# Two Helices on the DjlA N-Terminal Domain: A Minibinder Walk-Through

## The starting design and how it sits

The target is the N-terminal domain of the co-chaperone DjlA from *Spirosoma*. Co-chaperones of this family assist Hsp70-type chaperones.

Target sequence: MAVQDLYMGLGALAYAVAKADGQLHSAESRAIRELLEAEPFGDVARCAFTLKEFHNDSPEEAYQFALRYFEANKRFLDRQRKFHFLRIAHTIADSHNDISDCERALLDRLKADLETL

The binder is a 71-residue minibinder that contacts the target through two helices.

Starting binder sequence: SLREALKEAYSVLQRQRRLVIADPSEESIKRYNTLRKGFRKLAKKIIKLQDEEEEEEEEEEEGEGGEEENN

The predicted pose of the binder on its target:
Amino acid sequence: MAVQDLYMGLGALAYAVAKADGQLHSAESRAIRELLEAEPFGDVARCAFTLKEFHNDSPEEAYQFALRYFEANKRFLDRQRKFHFLRIAHTIADSHNDISDCERALLDRLKADLETL
Amino acid sequence: SLREALKEAYSVLQRQRRLVIADPSEESIKRYNTLRKGFRKLAKKIIKLQDEEEEEEEEEEEGEGGEEENN
């Protein structure tokens, strides 16, 4: 139970958002890995994202994985980190076209779920 | 392979995480922290290899295009 573990969740969340409308292309995957690399535990976040790709998890499986990590480590997940993680999710959703209905619903759900932690 | 080693380290780490949640003893937490640190070391190796593979792909594309069309 450490700050690092929040970034296991962040990587899975990034995958869930990116996969939300069904496809995740290699160029998009590369862009997301670069985005995650900028974070304090970017190596962990990027690795978690890659593991979800390896397993080809559904968006829902990856989202639930992320929430479990956030919940278990909520003492390190202050309001600033919640906002920052939500901003990263929005950046991913915006990155490849207009935000889809699936991505919008997921982002609204994420905001609500983070507020209940 | 390194990919399989990562998957195994991840599985072991997830199993220990569940044990800590069920029984947060000093020994259980210490074992989790040891596994977490080891996982990060392996993650750094995977990322380095992934970056090297992507760099090699870019060089092959540039070299292939440049060799034939520039000469």
């Amino acid at each position: 139970m450490a700050v690092q573990d929040l970034y296991m969740g962040l990587g899975a969340l990034a995958y869930a958002v990116a996969k939300a409308d069904g496809q995740l292309h290699s160029a998009e995957s590369r862009a997301i890995r670069e985005l995650l690399e900028a974070e304090p535990f970017g190596d962990v976040a990027r690795c978690a994202f890659t593991l979800k790709e390896f397993h080809n998890d559904s968006p829902e499986e990856a989202y639930q994985f992320a929430l479990r990590y956030f919940e278990a480590n909520k003492r390190f997940l202050d309001r600033q980190r919640k906002f920052h993680f939500l901003r990263i999710a929005h950046t991913i959703a915006d990155s490849h076209n207009d935000i889809s209905d699936c991505e919008r619903a997921l982002l609204d759900r994420l905001k609500a779920d983070l507020e209940t932690l | 392979s390194l990919r399989e080693a990562l998957k195994e380290a991840y599985s072991v780490l997830q199993r220990q995480r569940r044990l800590v949640i069920a029984d947060p003893s000093e020994e259980s937490i210490k074992r989790y922290n040891t596994l977490r640190k080891g996982f990060r070391k392996l993650a750094k190796k995977i990322i380095k290899l992934q970056d090297e593979e992507e760099e090699e792909e870019e060089e092959e594309e540039e070299g292939e295009g440049g060799e034939e069309e520039n000469n």

In the modelled complex, the binder's helix 1 ran past target residues F54, C47, L51, F65 and Y69, with V20 near its end resting on M1. The binder's Y10 sat among M8, L51 and F65 and hydrogen-bonded to K52. Helix 2 began near the target's M1 and D5, where the binder's Y32 lay, and continued past C47 to a charged stretch. There the binder's R40 paired with the target's D43, D51 with R46, and E54 with R30 and R33. So the interface had an apolar middle and a largely charged far end.

The structures and the outcomes below all come from computation; nobody has yet tested any of these effects at the bench. In each round, one or two mutations were made in the parent sequence, meaning the best design so far.

## Helix 2 beside C47

The first round tested A43D, and the mutation was predicted to impair binding severely, so the parent sequence stayed as it was. A43 is a small residue in the binder's helix 2 that packed against the target's C47. With aspartate there, the model gave no dependable placement, so no new contacts can be read. A likely reason is that the spot suits a small, uncharged side chain, and aspartate is both larger and charged.

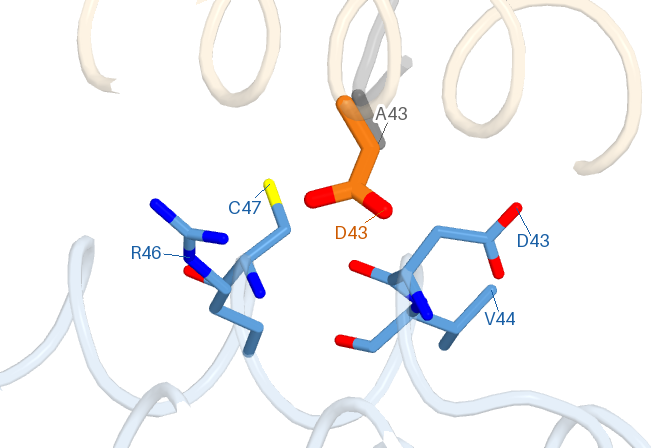
The binder mutation A43D laid onto the parent's pose, with the old side chain in gray, the new one in orange and target residues D43, V44, R46 and C47 in blue. Only one of the repeated predictions is pictured each time, with dashes for its possible hydrogen bonds; only those that persist from model to model count as bonds in the text.

## Polar positions along both helices

The next round combined Q14K and R17D, both in helix 1. The double mutant scored far below the parent sequence, which was kept. In the parent, the binder's Q14 packed on the target's Y69 and hydrogen-bonded to it, while R17 packed on the same ring and hydrogen-bonded to the backbone of R68. Neither replacement was placed reliably. Aspartate is shorter than arginine and may have offered Y69 less to pack against, but the round cannot divide the blame between the two mutations.

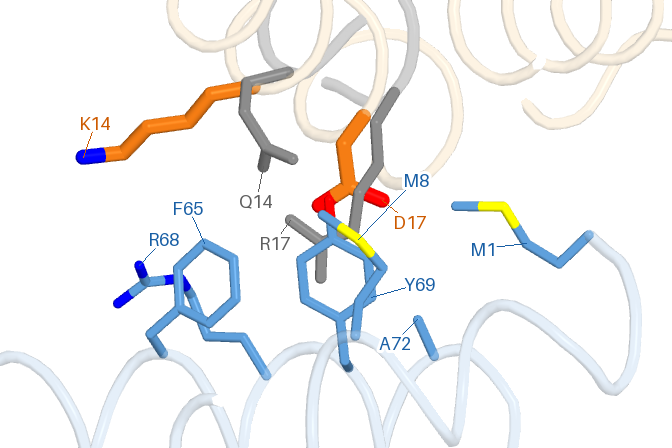
The binder mutations Q14K and R17D near target residues M1, M8, F65, R68, Y69 and A72.

K7Q in helix 1 and Q50S in helix 2 were then tried together, and the modelled interface deteriorated sharply. The parent sequence was retained. K7 had packed on the target's F54; Q50 had packed on R33 and hydrogen-bonded to R46. The new side chains had no trustworthy position. Serine is much shorter than glutamine and perhaps could not span to R46, though K7Q may have contributed too.

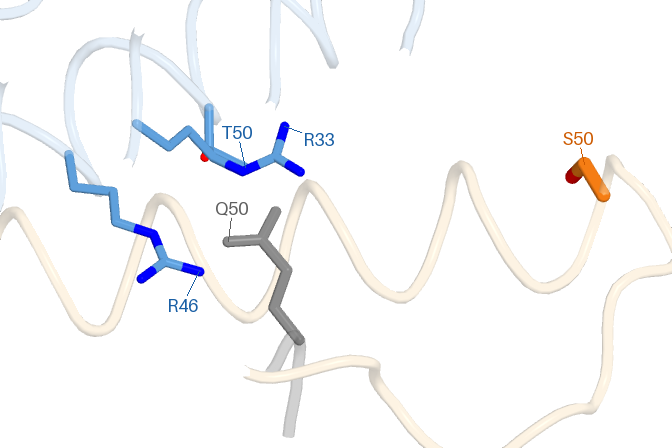
The binder mutation Q50S laid onto the parent's pose, with target residues R33, R46 and T50.

Another pair followed, K7H with D51S, and it was predicted to bind far more weakly than the parent sequence, which again carried forward. K7 was the residue over the target's F54, and D51 formed a salt bridge with R46. Serine carries no charge, so the loss of that pairing probably hurt. The pose was too uncertain to show what histidine did, and the two effects remain tangled.

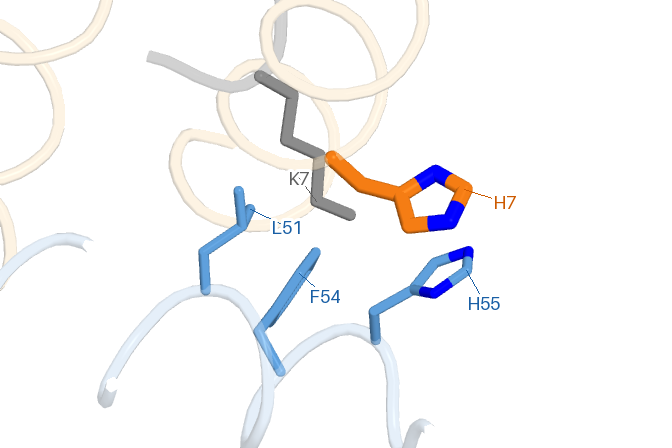
The binder mutation K7H beside target residues L51, F54 and H55.

K7E was next paired with Q14K. Predicted affinity was lower, plainly but not as drastically as in the rounds before, and the parent sequence was unchanged. Here K7 exchanged a positive charge for a negative one next to the target's F54, while Q14 gave up its place at Y69. With neither new residue placed confidently, the contacts do not explain the result. Q14K had now appeared in two losing pairs, but never alone.

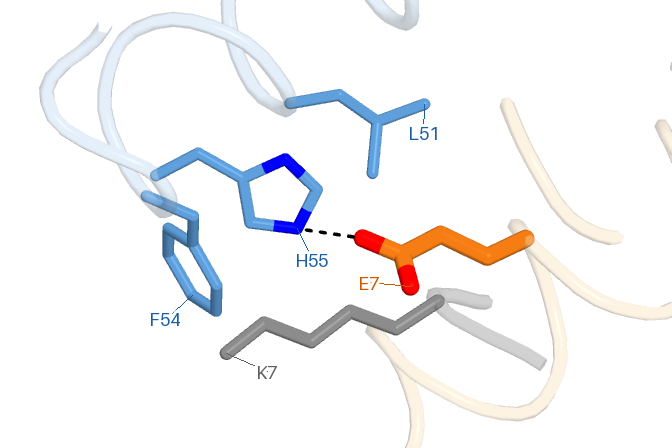
The binder mutation K7E beside target residues L51, F54 and H55.

## From the Y69 patch to the C47 patch

R17F was made alone, and it was predicted to improve binding by a large margin, so it became part of the parent sequence. The old arginine had packed on the target's Y69 and hydrogen-bonded to the backbone of R68. The new phenylalanine gave up that hydrogen bond but packed on M1, R68, Y69 and A72. An apolar aromatic ring probably suits this mostly apolar group better than a charged chain does. Nearby, the binder's Y32 gained a hydrogen bond to Y69, and N33 gained one to the backbone of M1. There were small costs: Y10 no longer packed on M8, and Q14 kept its hydrogen bond to Y69 but lost its packing there.

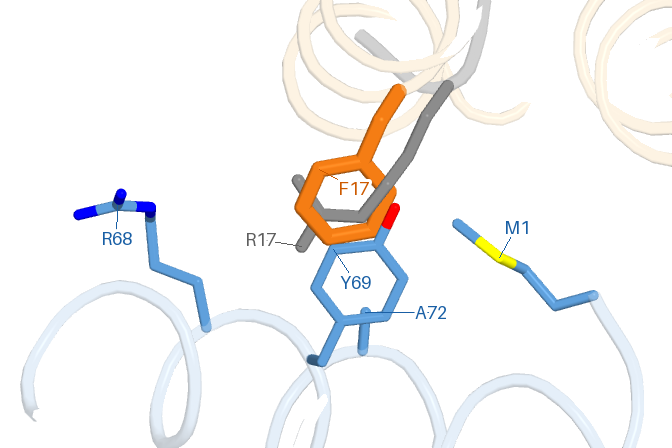
The binder mutation R17F among target residues M1, R68, Y69 and A72.

L6R, tested alone in this new parent, scored below it and was dropped. L6 lies in helix 1 and packed on the target's C47 and L51. Arginine was modelled touching the same two residues, so the contact list at this position looks unchanged. The likely difference is chemical: a charged side chain is a poorer partner than leucine for an apolar patch. Some contacts in helix 2 also disappeared, including a hydrogen bond from Q50 to the target's R33.

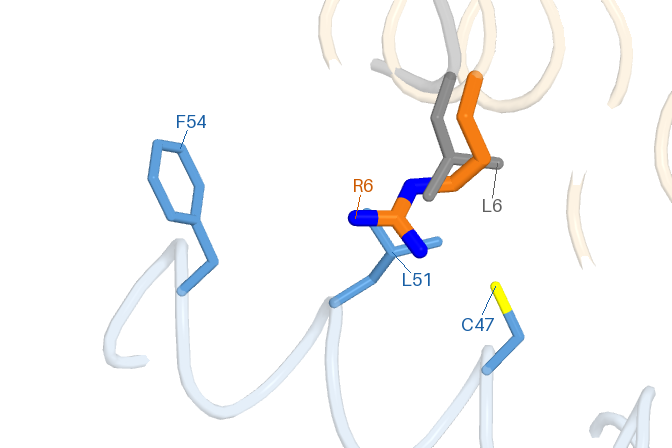
The binder mutation L6R near target residues C47, L51 and F54.

I29L and Y32F, both in helix 2, were introduced together. The pair scored above the parent sequence, a clear gain, and both mutations were carried forward. I29 only grazed the target's M1, and leucine did the same. Y32 had packed on M1 and D5 and hydrogen-bonded to D5 and Y69; phenylalanine kept the packing and lost both hydrogen bonds. One inference is that an apolar ring next to M1 was worth more than those polar links, but I29L was never separated from Y32F. The binder's Q14 also regained its packing on Y69.

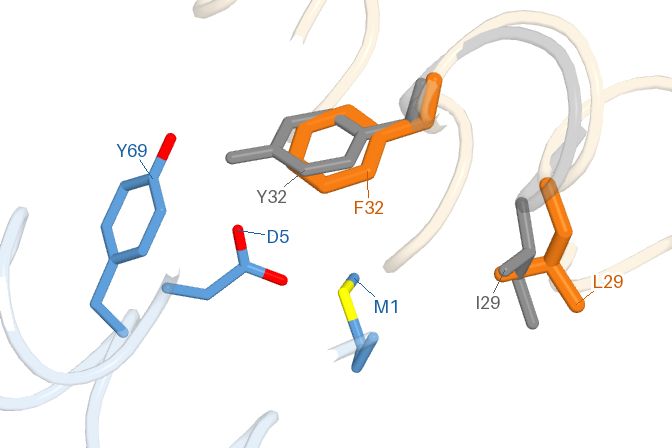
The binder mutations I29L and Y32F near target residues M1, D5 and Y69.

With that parent, L6M and E54A were tried together, and the computed outcome was much worse. The parent sequence remained in place. Methionine still packed on the target's C47 and L51, as leucine had. E54, toward the far end of helix 2, had formed a salt bridge with R33, and alanine made no lasting contact. Losing that charge pair may account for part of the drop, though L6M cannot be cleared.

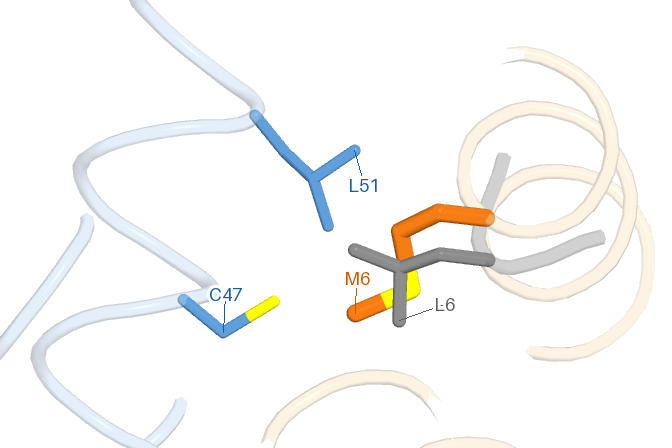
The binder mutation L6M against target residues C47 and L51.

F17W was then combined with I21V, and the pair was predicted to bind far more weakly, leaving the parent sequence as it stood. F17 packed on the target's M1, R68, Y69 and A72, while I21 made only marginal contact with M1 and A72. Neither new side chain was placed confidently. Tryptophan is bulkier than phenylalanine and may not have fitted the same space, but I21V was not tested separately.

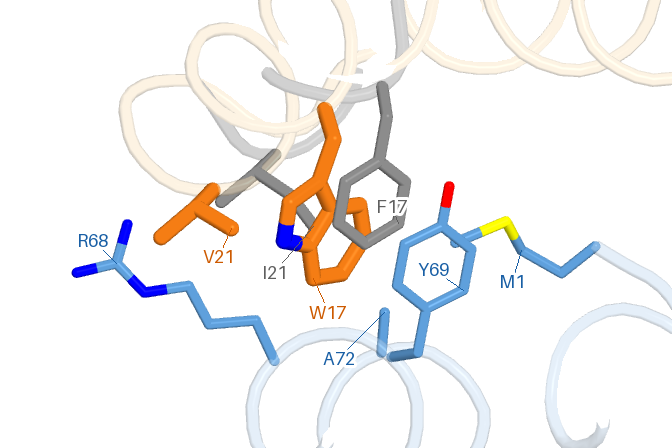
The binder mutations F17W and I21V near target residues M1, R68, Y69 and A72.

## The middle of helix 1 and its neighbors

Y10G was a single mutation, and the modelled interface deteriorated, so the parent sequence was kept. The binder's Y10 had packed on the target's L51, H55 and F65 and hydrogen-bonded to K52. Glycine left only a faint touch on L51. Having no side chain, it could not replace either the ring or the hydroxyl, which is the probable cause. K7 picked up packing on H55, but this did not make up the loss.

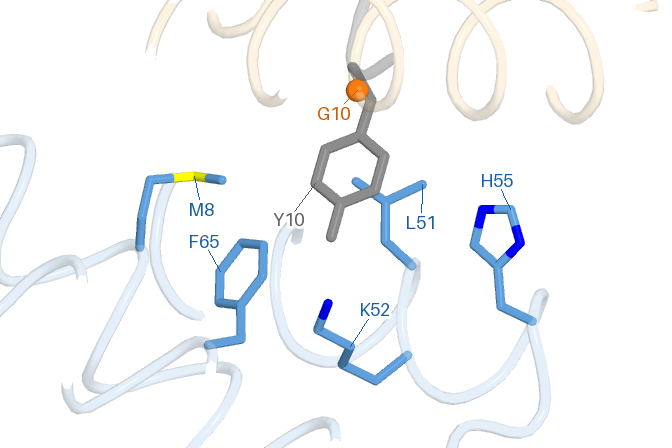
The binder mutation Y10G near target residues M8, L51, K52, H55 and F65.

Q14E and R36E came as a pair, one in each helix. Their predicted affinity was far lower, and the parent sequence did not change. Q14 had packed on the target's F65 and Y69 and hydrogen-bonded to Y69; R36 had packed on Q4 and formed a salt bridge with D5. No reliable pose emerged for either glutamate. At position 36, the change put a negative charge where a positive one had faced the acidic D5, so repulsion is a reasonable suspect. The part played by Q14E is unknown.

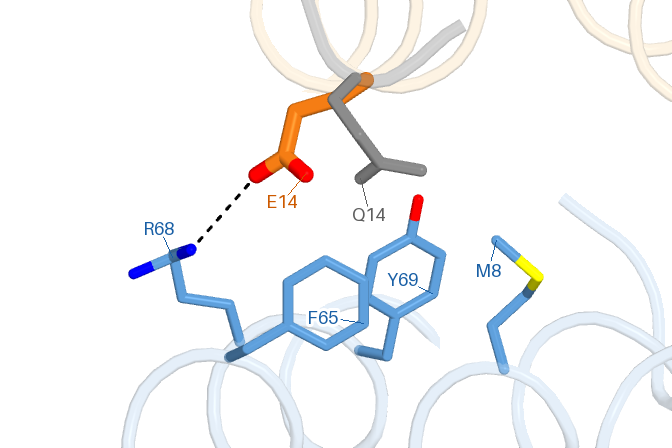
The binder mutation Q14E near target residues M8, F65, R68 and Y69.

K7R and A43M were next, and together they were predicted to impair binding severely; the parent sequence stood. K7R kept the positive charge near the target's F54. A43M put a long side chain where a small one had packed on C47. Crowding at position 43 is a plausible explanation, but the model could not settle either residue, and the pair was not split.

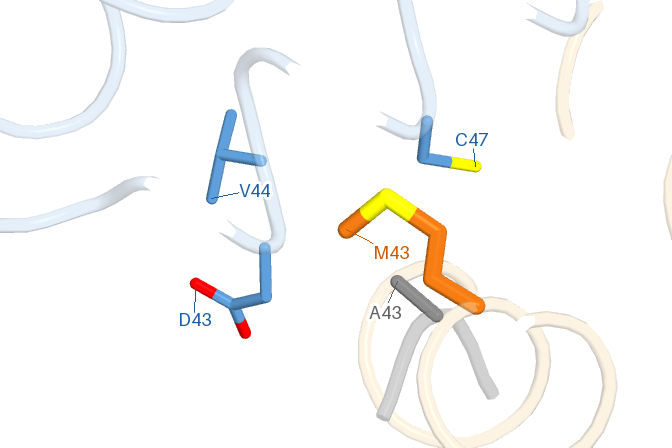
The binder mutation A43M near target residues D43, V44 and C47.

Y10L was tested with E67G, and the pair scored far below the parent sequence, which was retained. Leucine still packed on the target's L51 but lost H55, F65 and the hydrogen bond to K52. E67, in the binder's acidic tail, had no steady contact before or after. The loss of tyrosine's aromatic and polar features is the likelier cause, though the contacts do not show why this pair fared worse than Y10G.

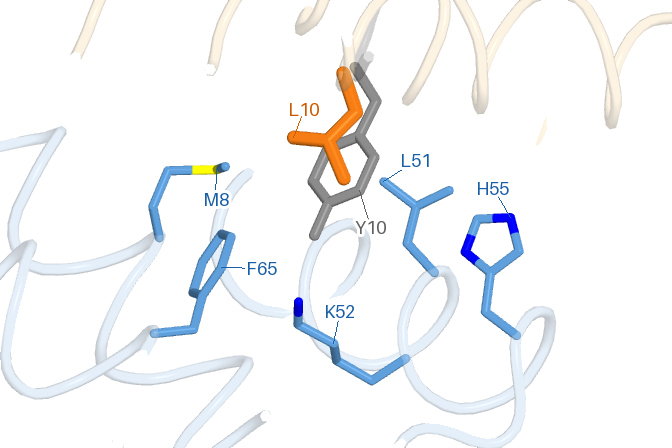
The binder mutation Y10L near target residues M8, L51, K52, H55 and F65.

## The edges: M1, R30 and D43

V20G in helix 1 and E58D in helix 2 were made together, and the result was predicted to bind much more weakly. The parent sequence was unchanged. V20 had packed on the target's M1, and glycine made no steady contact. Meanwhile D58 formed a salt bridge with R30, where E58 had made only slight contact. The new charge pair evidently did not rescue the design. Glycine both removes the side chain and tends to loosen helices, which may be why.

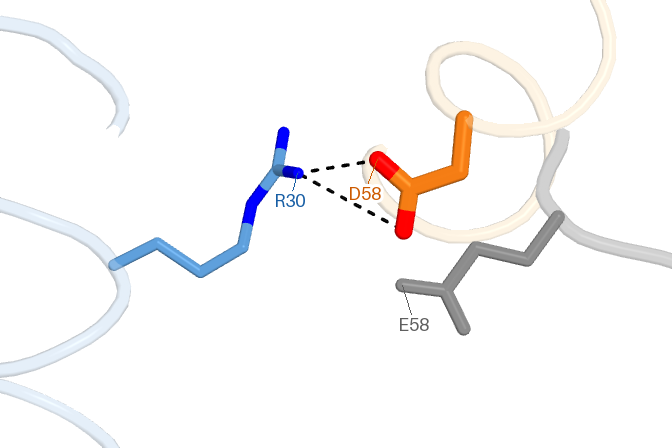
The binder mutation E58D beside target residue R30.

R3S and R40Q formed another pair, and predicted affinity was lower than the parent's, so neither was adopted. R3 had only brushed the target's F54, and serine lost even that. R40 had packed on F41, D43 and V44 and formed a salt bridge with D43; glutamine kept only the packing on V44. Being uncharged, glutamine could not preserve the salt bridge, which probably mattered more than the faint contact at R3.

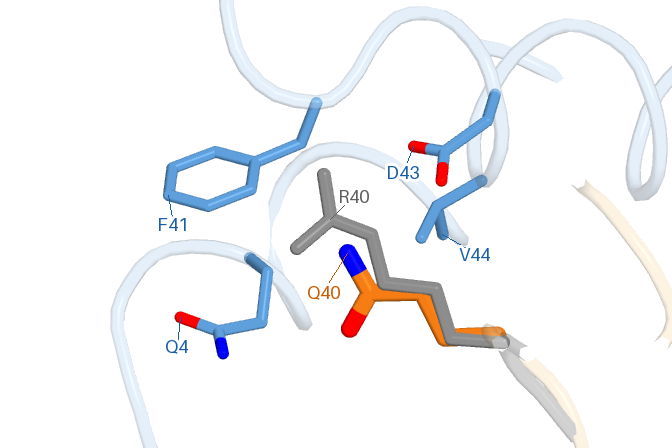
The binder mutation R40Q near target residues Q4, F41, D43 and V44.

## The design that emerged

The best design overall was the parent sequence carrying R17F, I29L and Y32F. It was predicted to bind far more tightly than the starting design, with a confidently modelled interface.

Final binder sequence: SLREALKEAYSVLQRQFRLVIADPSEESLKRFNTLRKGFRKLAKKIIKLQDEEEEEEEEEEEGEGGEEENN

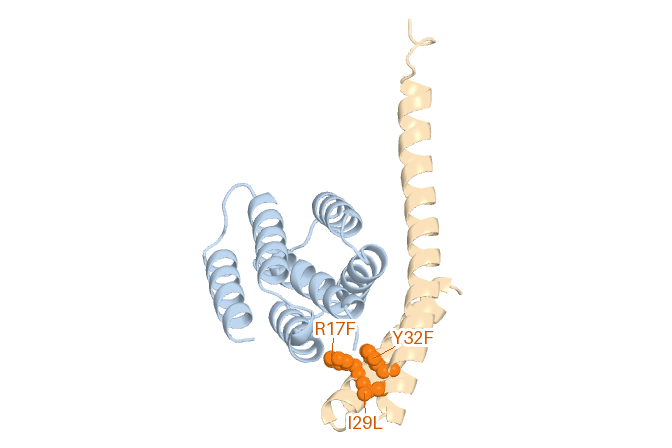
The whole final complex, with the target in pale blue, the binder in pale orange and the side chains that differ from the start as orange spheres.

## What this target wants from a binder

The predictions favor an apolar stripe along helix 1. Position 17, facing the target's M1, R68, Y69 and A72, is best served by phenylalanine; arginine was poorer, while aspartate and tryptophan failed only in pairs. Position 6 favors leucine over arginine against C47 and L51, and methionine remains unresolved. Position 10 favors tyrosine, which combines an aromatic ring with a hydrogen bond to K52. V20 appears useful against M1, on the evidence of one paired round.

On helix 2, position 43 favors a small, uncharged residue beside C47: aspartate failed alone, and methionine failed in a pair. Phenylalanine at 32 looks favorable near M1 and D5, with leucine at 29 sharing the credit. Farther along, the model favors matching charges to the target: positive at 36 and 40 for D5 and D43, negative at 51 and 54 for R46 and R33. Each of these charges was tested only alongside another mutation, so the support is suggestive.

Lysine at 7 and glutamine at 14 are also best left alone on present evidence, since every round that changed them lost, though always in company. Above all, the predictions advise against putting charge into the apolar middle, trimming side chains that fill it, or giving up salt bridges at its edges.